User: The target is a bacterial Hedgehog/Intein (Hint) domain-containing protein.

Target sequence: MPDPITHYTPDSSSPAGDFFSVTPDDDTDLSIYCRALYIGTTGDLALISVGGTTVTFRNVAAGSILPVRASRVLDTGTTATDIVALW

Starting antibody Fv, numbered sequentially along each chain: VH: EVQLVESGGGLVQPGGSLRLSCAASGYSITDGPLHWVRQAPGKGLEWVGMIIVAFDFTRFNPNFKDRFTISADTSKNTAYLQMNSLRAEDTAVYYCATGDEGPYGFAYWGQGTLVTVSS VL: DIQMTQSPSSLSASVGDRVTITCKSSQSLLYESSGINYLAWYQQKPGKAPKLLIYWASTLQSGVPSRFSGSGSGTDFTLTISSLQPEDFATYYCQQLFSTPFTFGQGTKVEIK

Folding the sequences together gives this model.
């Protein structure tokens, strides 16, 4: 019997709803605030949280997902690449 | 303890499709990335791709050009490799693998399942 | 993509010999501020899945005999078996985990005698 749920609102424990590639940019917010960030190449990740705090995560390994809610990924301080926002 | 068991291999004609399964036990497949690795007869290891099951997020080796997809069914604790438009060069043993504590290397492997693509 | 090249392709050695295998990457695997190199070594016996031996270039996986060791940094890495045993007949692979796709070396076959 199929589930009749006609809409789904994710919470912090739910899988992400979709993905988009991120180009780090000191001056531009993400088009949609994310629930997590994927990193394909090892490096540092500088970001602004949805709460407005600037944070740098160091040594984020390739193939990792950081479960952070970010509004912006900064170019200054980010050396990781292949960054994907999951929302 | 942690175990991975692949199944679904067999003989298939070129252009055909096949779905492989990786049944996991001793841990939840939502705990970390699950990888597919293949080895053609007499050849080395080739990373096929991975799924991060908790996010339904996949990444692939570009050599496969969108012919393969990876999915999971958390209720069965099982990952799947869907292979389409199969070619003779896809003949290989296919393994699933996962890490111990993050991206340090693949500490757990299944026994592998053989896929043979021939006319 | 990061290419991984192993040498030699094969070697023959006697029980008790010291064996070295090299692995070279086309790009640095070193994260400089922590000193971590994202390289793993695997052993594979015929008909079996690979077995993880070493991760982070030099850290021995739990349960692996201490005669195995890894060294190197950046682009040049070495697996050493200090005293070859009969059960060490296998093919050895390096793998980089610095960037997807997570590529392997082509393998080195070690034959006893």
């Amino acid at each position: 019997m199929p589930d009749p749920i006609t809409h789904y609102t994710p919470d912090s424990s739910s899988p992400a709803g979709d993905f988009f590639s991120v180009t780090p940019d000191d001056d531009t917010d993400l088009s949609i605030y994310c629930r997590a960030l994927y990193i394909g190449t090892t490096g540092d990740l500088a970001l602004i949280s949805v709460g407005g705090t600037t944070v740098t995560f160091r040594n984020v390994a390739a193939g990792s997902i950081l479960p952070v809610r970010a509004s912006r990924v900064l170019d200054t301080g980010t050396t990781a690449t292949d960054i994907v926002a999951l929302w | 303890e942690v175990q991975l068991v692949e199944s679904g291999g067999g003989l298939v004609q070129p252009g055909g499709s096949l779905r492989l399964s990786c049944a996991a036990s001793g841990y939840s497949i939502t705990d970390g990335p699950l990888h597919w690795v293949r080895q053609a007869p007499g050849k080395g290891l080739e990373w096929v791709g991975m799924i991060i099951v908790a996010f339904d997020f996949t990444r692939f080796n570009p050599n496969f050009k969108d012919r393969f997809t990876i999915s999971a069914d958390t209720s069965k604790n099982t990952a799947y490799l869907q292979m389409n438009s199969l070619r003779a060069e896809d003949t290989a043993v296919y393994y699933c693998a996962t890490g111990d504590e993050g991206p340090y290397g693949f500490a757990y492997w299944g026994q592998g399942t053989l896929v043979t693509v021939s006319s | 993509d990061i290419q991984m090249t192993q040498s030699p392709s094969s070697l023959s050695a006697s029980v008790g010999d010291r064996v070295t295998i090299t692995c070279k990457s086309s790009q640095s695997l070193l994260y400089e501020s922590s000193g971590i190199n994202y390289l793993a070594w695997y052993q594979q016996k015929p008909g079996k899945a690979p077995k993880l031996l070493i991760y982070w270039a030099s850290t021995l996986q739990s349960g692996v005999p201490s005669r195995f060791s890894g060294s190197g940094s950046g682009t040049d890495f070495t697996l050493t078996i200090s005293s070859l045993q009969p059960e060490d007949f296998a093919t050895y692979y390096c793998q980089q985990l610095f960037s997807t796709p997570f590529t392997f070396g082509q393998g080195t076959k070690v034959e006893i005698k």

All structures and binding changes here are computed predictions, not laboratory measurements.

Will the target be bound less tightly after light Y38A, L97V and F102N?

Expert: Yes, far less tightly, the prediction says. In CDR-L1, light Y38 rests on target T42 and hydrogen-bonds to target N59. In CDR-L3, F102 meets target A62, while L97 makes only glancing contact. The variant cannot be placed reliably, possibly because two rings are gone. The starting design stays as the reference, the best so far.

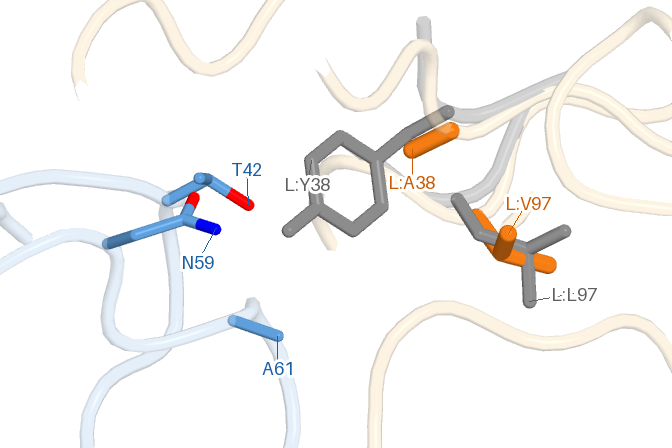
Light Y38A and L97V on the earlier pose near target T42, N59 and A61, with old side chains gray, new ones orange and target residues blue. Each close-up shows one of several predicted models, with close polar atoms joined by dashes; some don't hold up in repeat predictions, and the text doesn't count them.

User: Is the design with heavy I52T, heavy D56S and light Y31F worth pursuing?

Expert: No, predicted binding is much worse, with no dependable pose. In CDR-H2, I52 lies against target Y38 and I65, and D56 grazes target F19. In CDR-L1, Y31 hydrogen-bonds to target D44 and the N59 backbone. Losing either nonpolar packing or those bonds could be responsible.

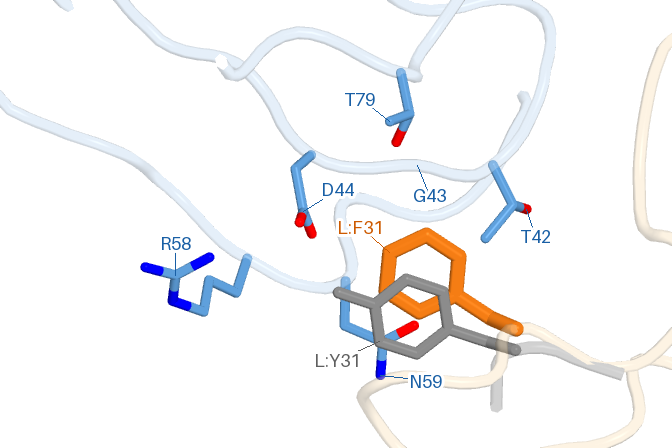
Light Y31F, overlaid on the earlier pose, near target D44 and N59.

User: Would you expect heavy F55H to loosen the binder's hold?

Expert: Yes, the modelled hold loosens greatly. This CDR-H2 phenylalanine covers target A36, I65 and L86. Histidine leaves the pose uncertain, and is probably too small and polar for that hydrophobic patch.

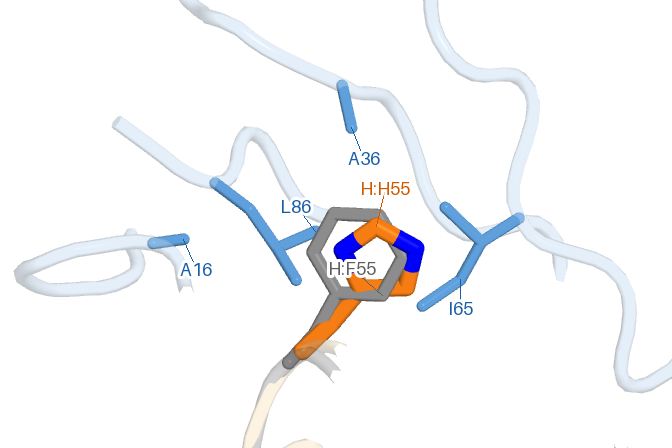
Heavy F55H, overlaid on the earlier pose, near target A36, I65 and L86.

User: Will binding be less tight after heavy F55Y with light Y31L and S99Y?

Expert: Yes, it is predicted to be far weaker, and no clear pose emerges. Leucine cannot supply light Y31's hydrogen bonds, light S99 gives up a small side chain bonded to target T41, and heavy 55 gains a hydroxyl. Their separate effects cannot be read from this design.

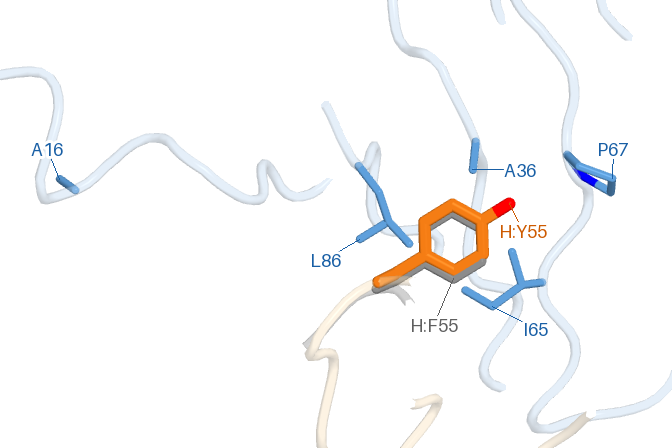
Heavy F55Y with target A36, I65, P67 and L86.

User: Is light T100V, in CDR-L3, worth pursuing for binding?

Expert: Yes, it is predicted to bind better. Valine keeps threonine's backbone hydrogen bond to target G40 and also packs against that glycine. Exchanging a hydroxyl for a methyl preserves the branched shape and plausibly improves the fit. This design becomes the reference.

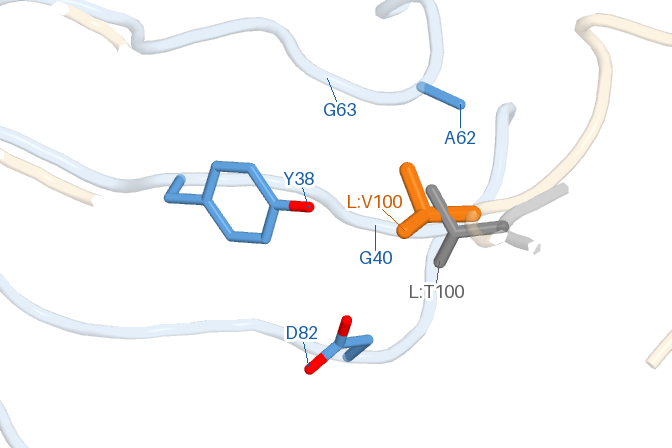
Light T100V with target Y38, G40 and A62.

User: Would you expect heavy P33L, heavy F55I and light Y38F to loosen the hold?

Expert: Yes, severely, according to the prediction, which finds no trustworthy pose. Heavy P33, in CDR-H1, only brushes target G63, though it may shape its loop. The other substitutions remove the ring against target R35, A36, I65 and L86 and the hydroxyl suited to bonding target N59. Any of them could contribute.

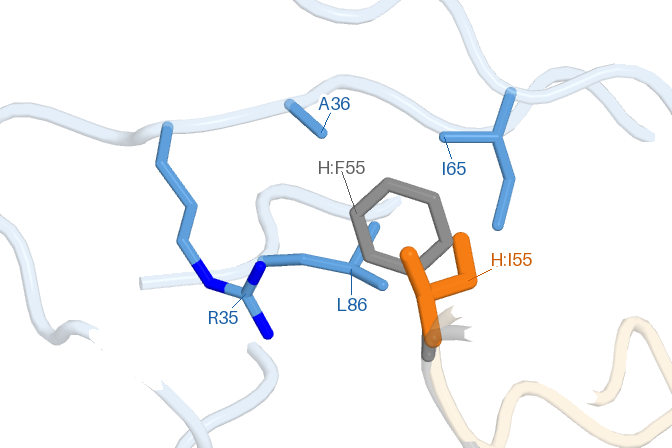
Heavy F55I, overlaid on the earlier pose, near target R35, A36, I65 and L86.

User: Will the target be bound less tightly after light Y31F alone?

Expert: Yes, computed binding falls sharply. The ring still lies on target G43, D44 and N59 and now touches T42, but the hydrogen bonds to D44 and the N59 backbone vanish and the pose shifts. The hydroxyl appears to anchor the binder on these target loops.

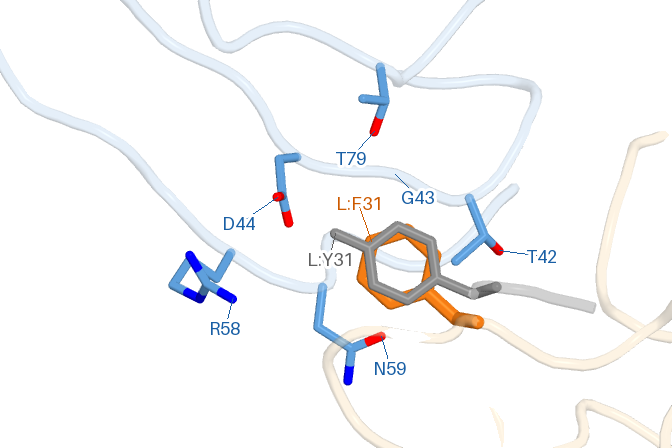
Light Y31F with target T42, G43, D44 and N59.

User: Is light F98T, in CDR-L3, worth pursuing?

Expert: No, it is expected to bind worse. Threonine retains the backbone-to-backbone bond with target T42, but loses a further hydrogen bond there and the packing against target T41 and T42. The ring seems to add support that backbone pairing alone cannot.

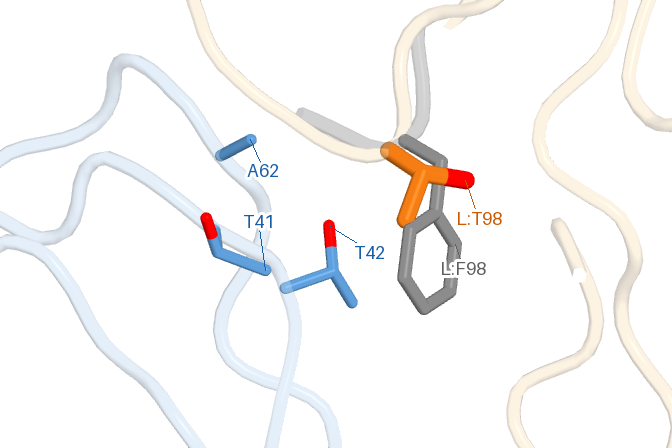
Light F98T with target T41, T42 and A62.

User: Would you expect heavy F57W, in CDR-H2, to loosen the hold?

Expert: Yes, the predicted hold is far looser. Phenylalanine nestles among target F19, Y38, I65, V84 and L86. Tryptophan yields no reliable pose, suggesting that this hydrophobic site lacks room for a larger ring system.

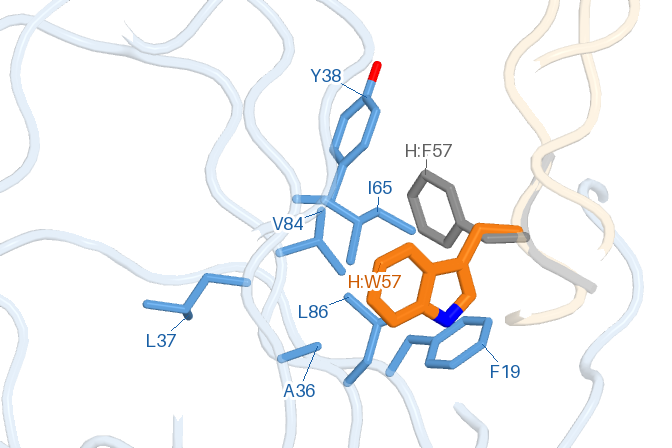
Heavy F57W, overlaid on the earlier pose, near target F19, Y38, V84 and L86.

User: Will binding be less tight after light F102D?

Expert: Yes, much less tight in the prediction, with the pose unresolved. The phenylalanine sits against target A62, whose methyl group cannot compensate a charge, so burying aspartate there is probably costly.

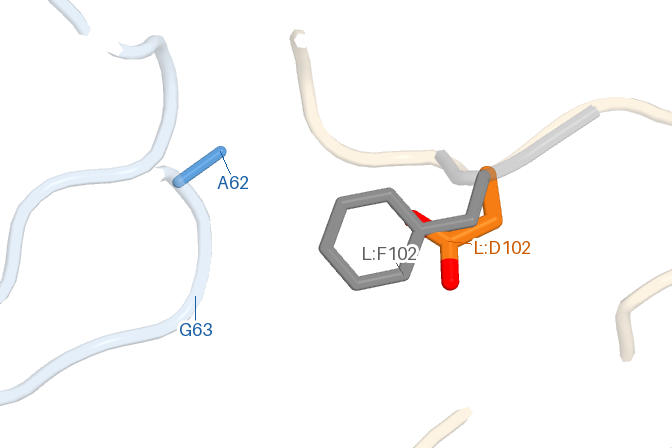
Light F102D with target A62 and G63.

User: Is heavy D56P with light Y31H and Y38F worth pursuing?

Expert: No, its modelled binding is far worse and its placement uncertain. Both light tyrosines that hydrogen-bond to target N59 are replaced, a plausible cause. Heavy D56 hardly reaches the target, but proline could also distort CDR-H2.

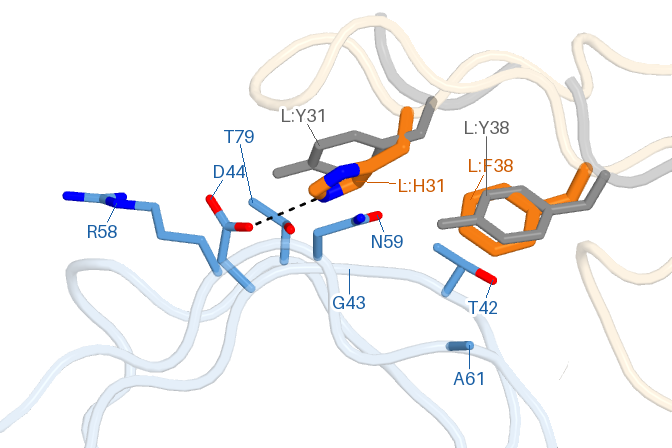
Light Y31H and Y38F with target T42, D44, N59 and A61.

User: Would you expect light V100N to loosen the hold?

Expert: Yes, a large loosening is predicted, without a convincing pose. Asparagine could in principle keep the backbone bond to target G40, so the side chain is the likelier problem. It is more polar than valine and lacks the compact branching that valine and threonine share.

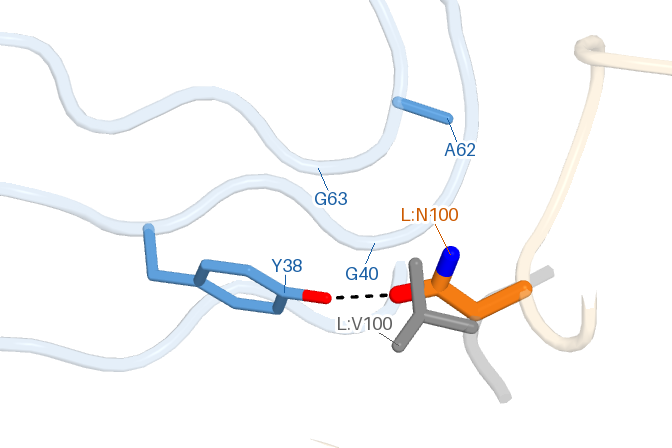
Light V100N with target Y38, G40 and A62.

User: Will the target be bound less tightly after heavy F55Y alone?

Expert: No, more tightly, by the prediction. Tyrosine preserves the packing on target A36, I65 and L86, and trades contact with target R35 for Y8. Keeping the ring while extending its reach may explain the gain. The earlier loss in a design containing F55Y therefore probably involves its light-chain substitutions. Heavy F55Y joins light T100V in the reference.

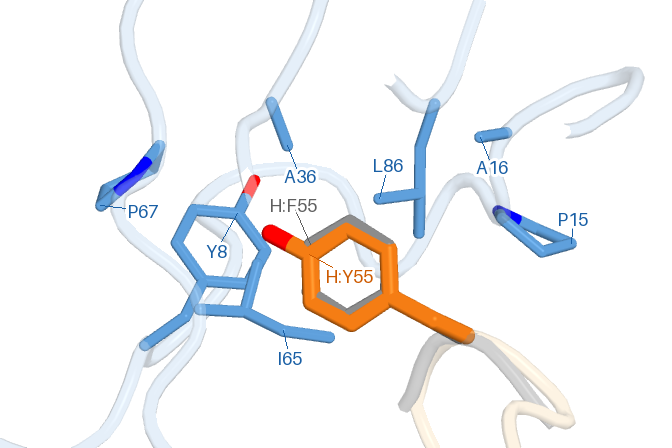
Heavy F55Y near target Y8, A36, I65 and L86, with the old binder overlaid on the new pose.

User: Is the design with heavy I52F, G102P and P103G worth pursuing?

Expert: Yes, computed binding improves. Heavy F52 keeps the contacts with target Y38 and I65 and spreads onto G63 and S64, while heavy M50 leaves target G63. In CDR-H3, the new P102 meets target S64, where glycine had no steady contact, and G103 largely gives up proline's contact with target A61. Light Y38 and V100 also pick up packing on target A61 and G40, respectively. Fuller coverage may be the reason, though no single substitution can take the credit. All three enter the reference.

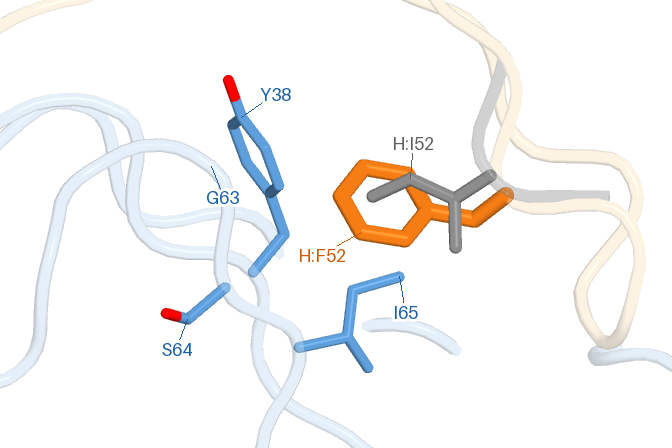
Heavy I52F with target Y38, G63, S64 and I65.

User: Would you expect light F102T to loosen the hold?

Expert: Yes, it loosens in the prediction. Threonine makes no lasting target contact, apparently being too short to reach A62 as the ring does. Light V100 now touches target A62 and heavy P102 touches target G63, but these do not make up the difference.

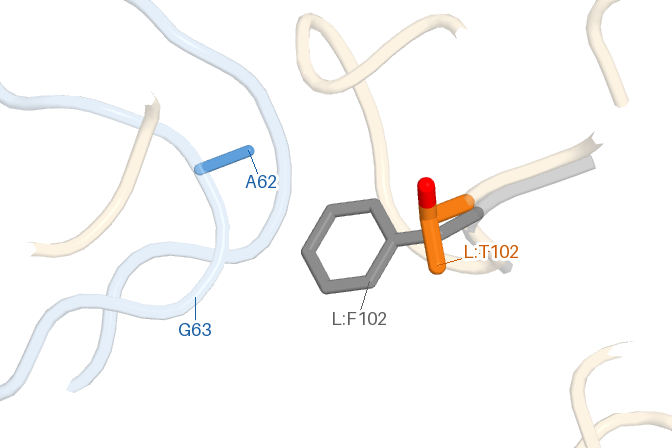
Light F102T with target A62 and G63.

User: Will binding be less tight after heavy Y55N with light I36H and F98I?

Expert: Yes, expected binding is far weaker, and the pose is undetermined. Heavy 55 loses its ring on target A36, I65 and L86, and light 98 loses its ring on target T41 and T42. Light I36, in CDR-L1, merely skims target N59, though its role cannot be excluded.

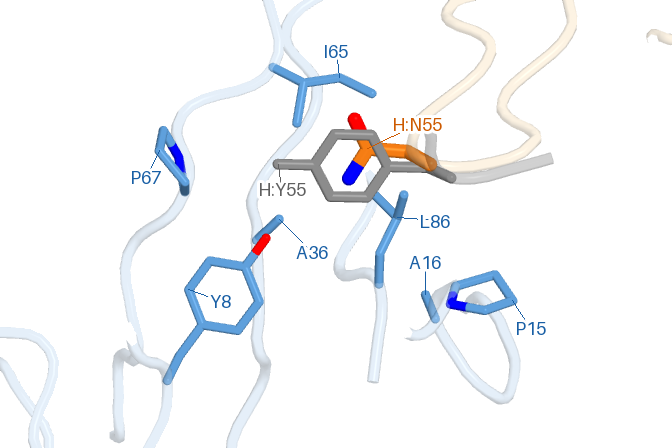
Heavy Y55N, overlaid on the earlier pose, near target A36, I65 and L86.

User: Is heavy F52T worth pursuing for binding?

Expert: No, it is predicted to bind far worse. Of target Y38, G63, S64 and I65, threonine reaches only I65. Heavy M50 also exchanges target Y38 for G63. This surface seems to need a larger, nonpolar side chain.

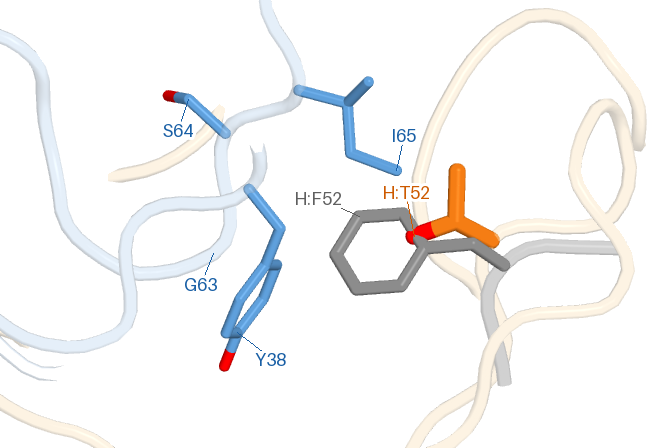
Heavy F52T with target Y38, G63, S64 and I65.

User: Would you expect heavy Y55A to loosen the hold?

Expert: Yes, the modelled hold weakens greatly. Alanine loses target A36 and scarcely reaches I65 and L86, presumably leaving that patch poorly covered. Contacts also change elsewhere, with light Y31 switching a hydrogen bond from the target's N59 backbone to its D44 backbone.

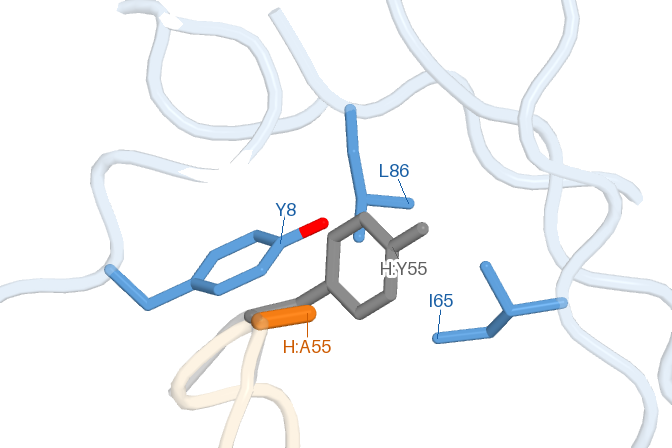
Heavy Y55A near target Y8, I65 and L86, with the old binder overlaid on the new pose.

User: Which design is best overall?

Expert: The one carrying light T100V with heavy I52F, F55Y, G102P and P103G. It is predicted to bind far better than the start, with a confidently modelled interface.

Final sequence: VH: EVQLVESGGGLVQPGGSLRLSCAASGYSITDGPLHWVRQAPGKGLEWVGMIFVAYDFTRFNPNFKDRFTISADTSKNTAYLQMNSLRAEDTAVYYCATGDEPGYGFAYWGQGTLVTVSS VL: DIQMTQSPSSLSASVGDRVTITCKSSQSLLYESSGINYLAWYQQKPGKAPKLLIYWASTLQSGVPSRFSGSGSGTDFTLTISSLQPEDFATYYCQQLFSVPFTFGQGTKVEIK

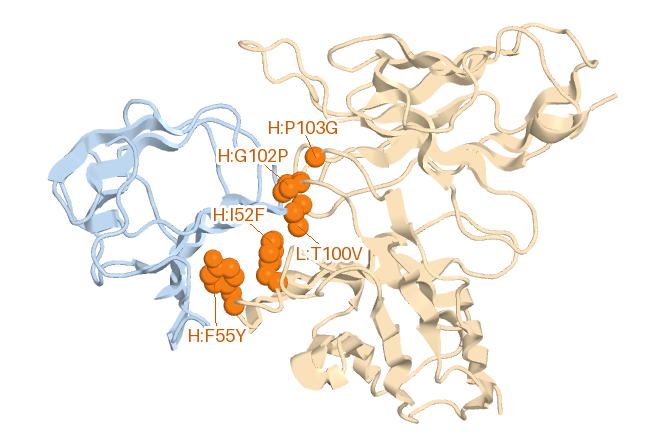
The whole final complex, with the target pale blue, the binder pale orange and side chains that differ from the start as orange spheres.

User: What does this target want from a binder?

Expert: The predictions favor aromatic CDR-H2 side chains over the target's largely hydrophobic strands: heavy F52 on Y38 and G63 through I65, heavy Y55 on A36, I65 and L86, and heavy F57 on F19, Y38, V84 and L86. Heavy P102 and G103 are supported only together with F52. Heavy M50 and R59 also touch target Y38, and R59 forms a salt bridge with target D82, though neither is tested by substitution.

On the target's loops, they favor hydrogen bonds backed by close packing. Light Y31 needs its hydroxyl for target D44 and N59. Light F98 and F102 do best as rings, against target T41, T42 and A62, and light 100 as a compact, nonpolar valine beside target G40. Light Y38 and S99 bond to target N59 and T41, respectively, and seem worth keeping, though they are changed only in combinations.

The predictions argue against threonine at heavy 52, histidine or alanine at heavy 55, and the extra bulk of tryptophan at heavy 57. In the light chain, they disfavor removing the hydroxyl at 31, placing asparagine at 100, and exchanging the rings at 98 or 102 for small polar side chains, especially a charged one at 102.